User: The target is a protein kinase domain from Gordonibacter.

Target sequence: MPRAAEFLVALPYRRFCGRSVQGYRLGRLAGIGGSGAVFDAVGPGGVPAALKLLRPLRPSYDLAAVWREVAPLSRVDHPALPAWRGIVRAGRAYFIVLERMPGDSLATWLFERRHVFGPVEVAGIGSQLADALVALHEAGAAHGDLRPANILYDGERVSLIDFGLSRQEEDGAEVFAAACAADIAGFADLVLYLRYSSFDSSRRGGSWRDELPLAPAQRRFLEEALAGADMLGSALSAREARTRFLDAFSSRCFT

Starting minibinder: MSVDETLFAIYRRLARESGGRLSEAELFERFKEEVAKRLPEYAERYAYYVEREFKRLVKRYGLA

Computed backbone of the complex, before any changes:
Amino acid sequence: MPRAAEFLVALPYRRFCGRSVQGYRLGRLAGIGGSGAVFDAVGPGGVPAALKLLRPLRPSYDLAAVWREVAPLSRVDHPALPAWRGIVRAGRAYFIVLERMPGDSLATWLFERRHVFGPVEVAGIGSQLADALVALHEAGAAHGDLRPANILYDGERVSLIDFGLSRQEEDGAEVFAAACAADIAGFADLVLYLRYSSFDSSRRGGSWRDELPLAPAQRRFLEEALAGADMLGSALSAREARTRFLDAFSSRCFT
Amino acid sequence: MSVDETLFAIYRRLARESGGRLSEAELFERFKEEVAKRLPEYAERYAYYVEREFKRLVKRYGLA
Repeated sequence: MPRAAEFLVALPYRRFCGRSVQGYRLGRLAGIGGSGAVFDAVGPGGVPAALKLLRPLRPSYDLAAVWREVAPLSRVDHPALPAWRGIVRAGRAYFIVLERMPGDSLATWLFERRHVFGPVEVAGIGSQLADALVALHEAGAAHGDLRPANILYDGERVSLIDFGLSRQEEDGAEVFAAACAADIAGFADLVLYLRYSSFDSSRRGGSWRDELPLAPAQRRFLEEALAGADMLGSALSAREARTRFLDAFSSRCFT
Repeated sequence: MSVDETLFAIYRRLARESGGRLSEAELFERFKEEVAKRLPEYAERYAYYVEREFKRLVKRYGLA
């Protein structure tokens, strides 16, 4: 029953599966989200790629949405961020060509595999996310949608994907500052998701502050990082968040 | 269907059915009930996020 509904939602995009578009052979539909549809692909020389159909059912004139996807990636070269490889067309359909990043989303790990993230994984994932956010924010871009679905993990390496809601310095100082603060709050939300992977519901409590086994420094960091989304003057920079996270969430702090 | 797709589907249906007549709080109570029905493990383990995801959906898509 739920599978039939998913199948019908995918029907408009399935016509691209198996096609070649300017030297890229599209494979399976890898995902459908708010920012568009993503296909696995193989490019010239057999190189793996991801092709994103940004607005599959809308007029092709929305170049601002295309730019929002690629501008952050054009500003920074970082191992946790996909390289932008160009744009290709099939008639009126535009595809953003991206480096294929390894692993599956944290949403898959958390909600489908029901993986329990221990202290070493929390520290490792968090440190890589924080490093990526420092690089991104200092390059004048904010991700804008940090959620488990937009973080890939292969058991070791972390990647940020889907920049469809990104913001740039050029959007204005207040807009950009708010987007950066929202990224820091989203980072804290991701850490909380990972911590909840081991949650025993028999511990039911009022809030995450009470029901999760957090050290005082961990709780203080999470409170401060989350508060910045509502109180911009109190927002942590990405560098401050990285320092505080590393201090509070080293694997020794869990014991 | 992913958790994100299910949350969005619940939200869209409830917002459409209310036709803008429900307050945000009333819509949230119905959302919470539907999430518990369709995603019981998510609602139990990740209860903190049900409200946060609802607020994100309201901010992005509005109440109607």

Reply: All structures and binding effects here are computed, not measured, and reflect how a structure prediction model judges the interface.

User: What does M1Q/Y49E do? Binder M1 touches target E6, while Y49 lies against target D189, L192, Y193 and Y196.

Reply: The variant ranks level with its parent, the best design so far, which therefore stays. Q1 only grazes E6. E49 keeps contact with Y193 but brings a negative charge near D189, with no evident net cost.

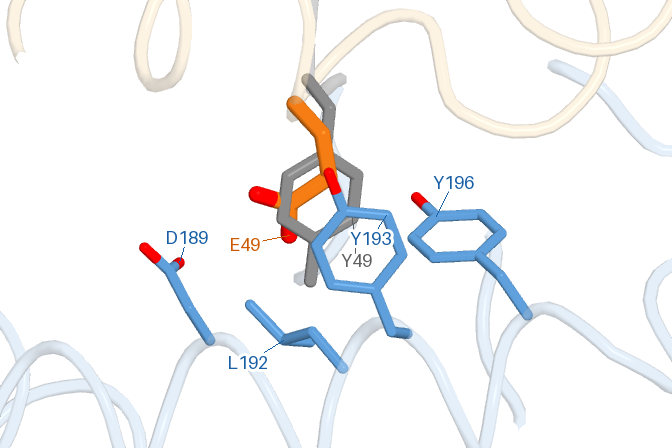
Y49E beside target D189, L192, Y193 and Y196, with the old side chain gray, the new one orange and target residues blue. Throughout, dashed lines are the polar contacts of just the one model drawn; the text follows the consensus of the predictions, so the two can differ.

User: And E41D/R45K? E41 forms a salt bridge with target R114, and R45 hydrogen-bonds to the backbone of target S197.

Reply: Predicted binding is unchanged, so neither is kept. Both interactions survive, as suits replacements that preserve charge, and K45 adds contacts with S197 and R204.

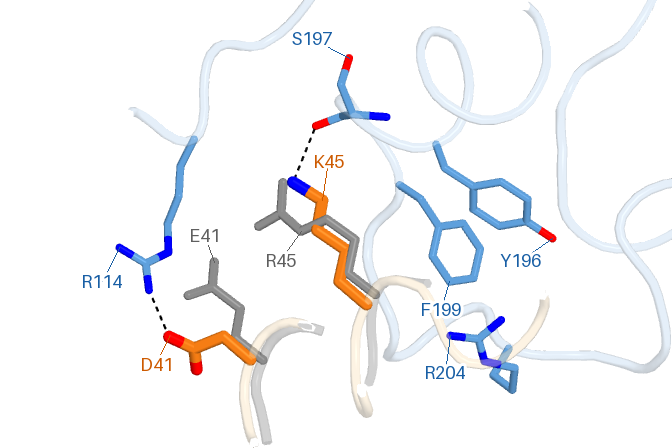
E41D and R45K with target R114, S197 and R204.

User: Binder E5 sits near a like charge, target E6. What about E5D?

Reply: It ranks about the same and is set aside. The shorter D5 leaves E6 and brushes target I32, suggesting that the repulsion matters little.

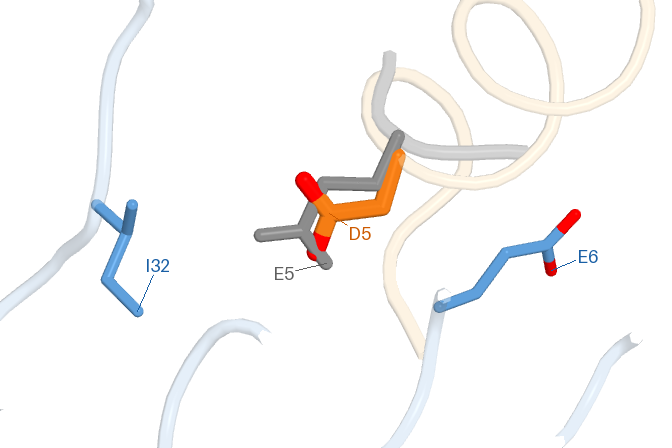
E5D with target E6 and I32.

User: What about E41A/E53L? E41 pairs with target R114, and E53 lightly touches target Y193.

Reply: This variant ranks lower. A41 hardly reaches R114, L53 has no lasting target contact, and binder Y49 loses its hydrogen bonds to the target backbone. Removing two acids near a partly basic surface may hurt, but their effects cannot be separated.

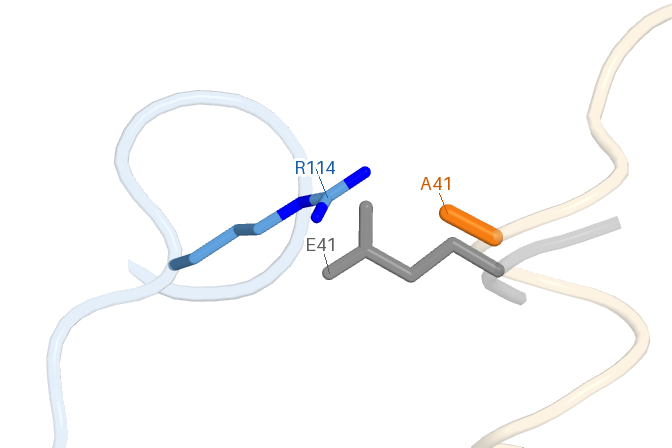
E41A with target R114.

User: How does Y46H/R56D fare? Y46 rests against target F111, Y193 and Y196, and R56 lies against target R147 despite their shared charge.

Reply: Predicted binding is weaker. D56 still touches R147, but H46 only skims target Y196 and R204, and the binder shifts. The smaller, more polar histidine probably suits this aromatic patch poorly, though R56D may contribute.

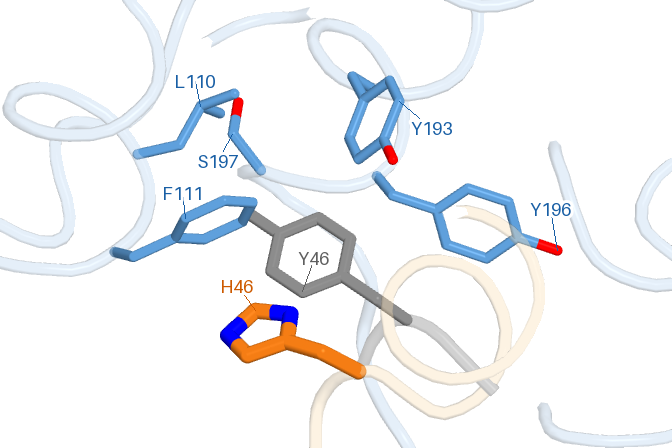
Y46H with target F111, Y193 and Y196.

User: What if E41L alone replaces the partner of target R114?

Reply: The ranking holds steady, and E41 stays. Leucine lies along R114 without pairing charges, so that salt bridge appears dispensable.

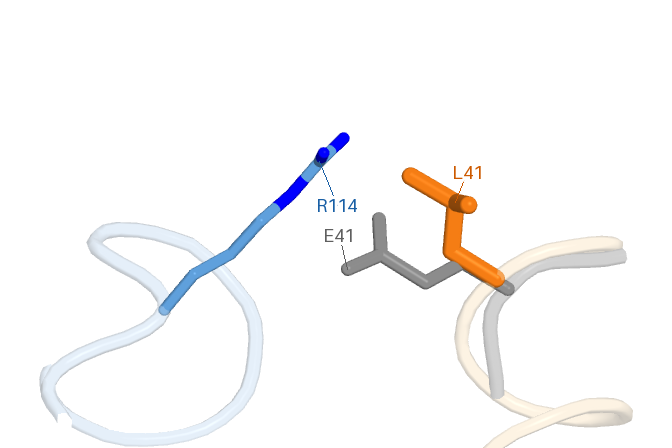
E41L with target R114.

User: And R45K alone, where the arginine bonds to the backbone of target S197?

Reply: It ranks higher and becomes the parent. K45 keeps the hydrogen bond and also nestles against S197, perhaps because the slimmer lysine fits more closely. E41D may have masked this gain earlier.

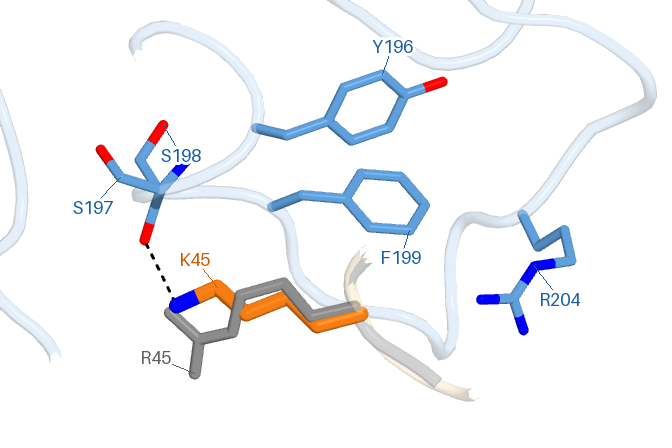
R45K with target Y196, S197 and F199.

User: What does R52N/R56S do? R52 makes a salt bridge with target D189, and R56 contacts target R147.

Reply: Predicted binding weakens. N52 scarcely reaches D189, S56 hydrogen-bonds to target D145, and the binder moves. New salt bridges elsewhere do not compensate, which suggests that one or both long arginines help seat this helix.

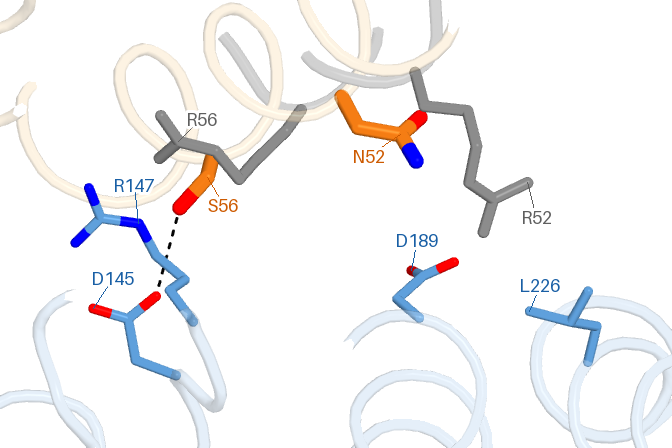
R52N and R56S with target D145, R147 and D189.

User: How about E44A? E44 hydrogen-bonds to target S201 and, through the backbone, to R204.

Reply: There is no real change in rank, and the parent stands. A44 loses S201 but retains the backbone bond, so the glutamate side chain seems to add little.

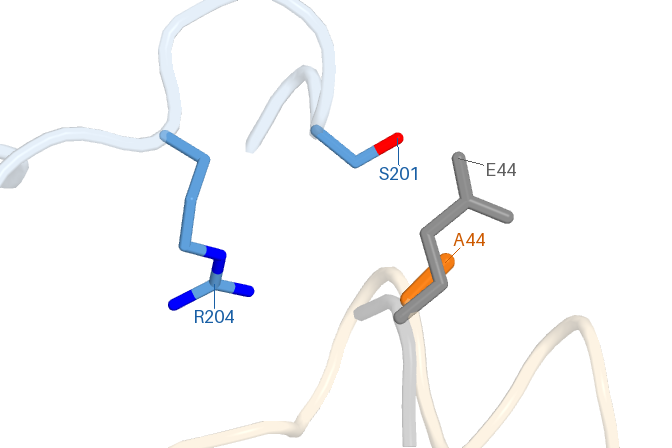
E44A with target S201 and R204.

User: What about S2T/Y46F? S2 has no consistent target contact, and Y46 meets target F111, Y193 and Y196.

Reply: The variant ranks far higher and is the new parent. T2 grazes target E112, while F46 settles among L110, F111, Y196 and S197. Binder Y48 gains contact with D189 and Y193, and Y49 with F111, although several hydrogen bonds disappear. Dropping the hydroxyl plausibly lets the ring fit this largely nonpolar patch better, but neither replacement is tested alone.

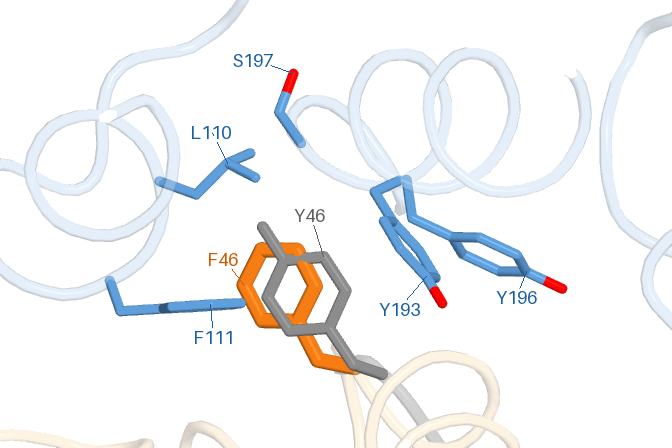
Y46F with target L110, F111, Y196 and S197.

User: And Y42F/E44A? Y42 now leans on target F111 and hydrogen-bonds to its backbone, while E44 contacts target S201 and R204.

Reply: Predicted binding is stronger, and both are carried forward. F42 stays against F111 without the hydrogen bond, A44 makes only faint contacts, and binder T2 closes in on target E112. E44A was neutral in the previous parent, which hints that Y42F supplies the gain.

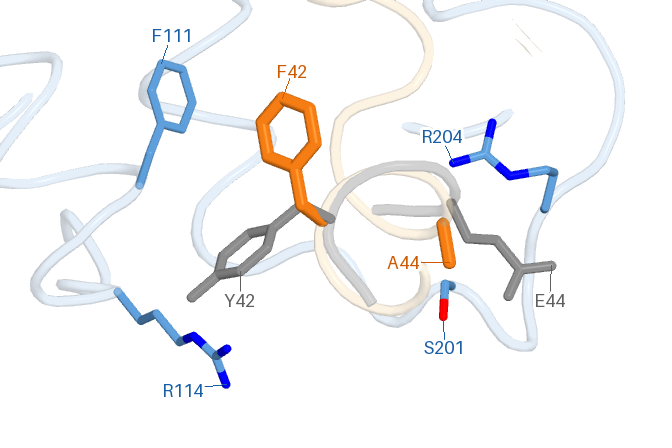
Y42F and E44A with target F111, S201 and R204.

User: F46 touches target L110, F111, Y196 and S197. What happens with F46W?

Reply: It ranks alongside the parent, so F46 remains. Tryptophan keeps those neighbors and adds Y193, but binder T2 and V3 lose their contacts with target E112. The site seems to accept a larger ring without rewarding it.

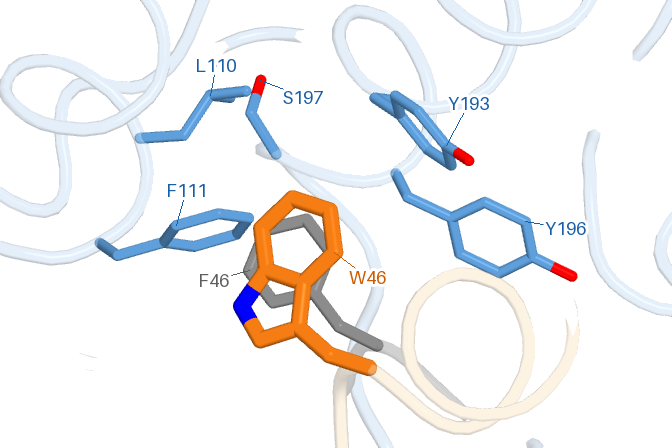
F46W with target L110, F111, Y193, Y196 and S197.

User: What about A43I, where the alanine just brushes target R204?

Reply: Predicted binding stays about the same, and A43 is retained. I43 reaches R204 no better, so its bulk probably goes unused. Binder E41 loses its salt bridge with target R114, again at no apparent cost.

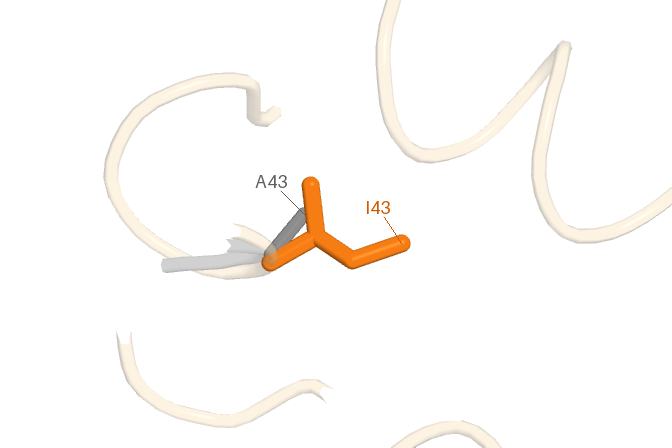
A43I, with no target residue close enough to be drawn.

User: K45 touches and hydrogen-bonds to target S197. What does reverting it with K45R do?

Reply: The two rank about equally, so lysine stays. R45 now lies against target Y196 and S197 and bonds to the backbones of S197 and F199. Lysine's earlier advantage apparently depends on the surrounding residues.

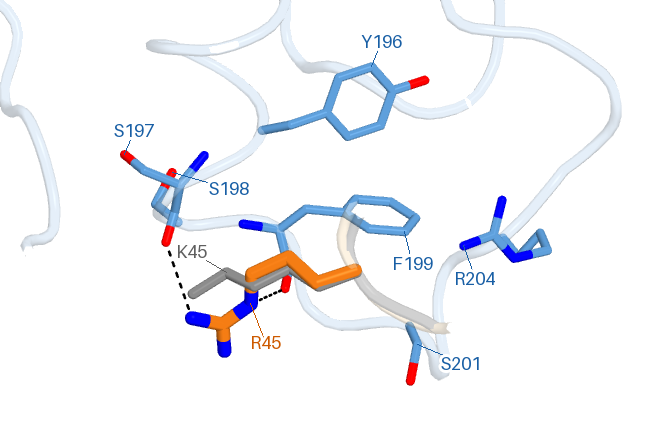
K45R with target Y196, S197 and F199.

User: How does V3R/Y49M fare? V3 touches target F111 and makes a backbone hydrogen bond to E112, while Y49 contacts target F111, P148 and Y193.

Reply: It ranks lower. R3 keeps F111 but bonds to Y193 instead of E112, and M49 lies against D189, L192, Y193 and Y196. Binder Y48 loses its hold on D189, so the replacements may disturb their neighbors' fit, though either could be responsible.

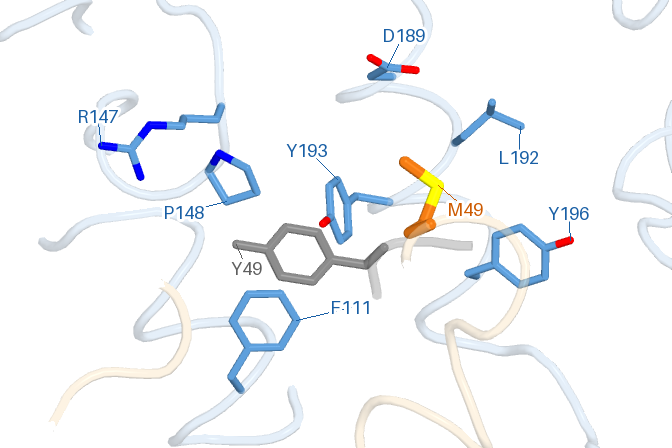
Y49M with target F111, P148, D189, L192, Y193 and Y196.

User: And F42Y, where the phenylalanine sits against target F111?

Reply: Predicted binding is weaker. Y42 also touches F111, so the contacts do not explain the drop. Its hydroxyl may be costly to shield from water, and this single reversal supports crediting Y42F for the earlier gain.

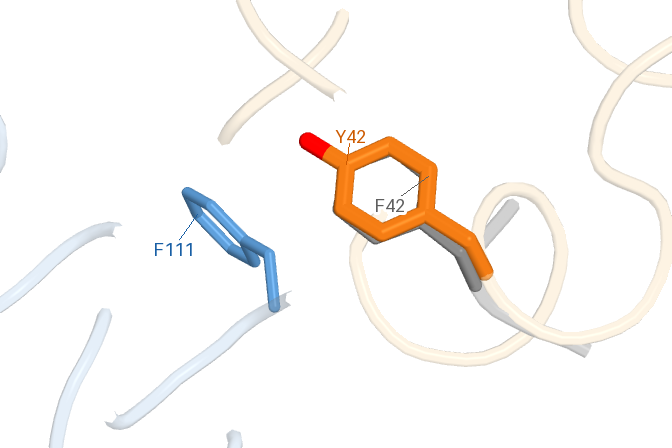
F42Y with target F111.

User: Which design is best overall?

Reply: The one carrying S2T/Y42F/E44A/R45K/Y46F, which ranks far higher than the start and has a confidently predicted interface.

Its sequence: MTVDETLFAIYRRLARESGGRLSEAELFERFKEEVAKRLPEFAAKFAYYVEREFKRLVKRYGLA

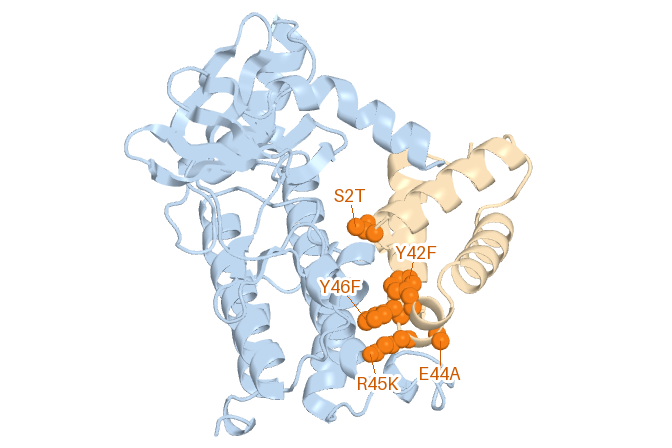
The final complex, with the target pale blue, the binder pale orange and side chains that differ from the start as orange spheres.

User: What does this target want from a binder?

Reply: The predictions favor aromatic rings against the helical surface formed by target L110, F111, L192, Y193 and Y196. Binder position 42 prefers phenylalanine to tyrosine, and position 46 does well with phenylalanine or tryptophan. Y48 and Y49 extend this contact, with V3 beside F111, although Y48 is never varied and an early variant tolerates glutamate at 49.

Around that core, the predictions favor lysine or arginine at 45 for the backbone of target S197, and keeping R52 and R56 beside target D189 and R147. Positions 5, 41, 43 and 44 each tolerate a replacement on its own.

Besides tyrosine at 42, the changes to avoid are Y46H/R56D, R52N/R56S, E41A/E53L and V3R/Y49M, each known to rank lower only as a pair. Overall, close nonpolar fit appears to matter more than extra hydrogen bonds.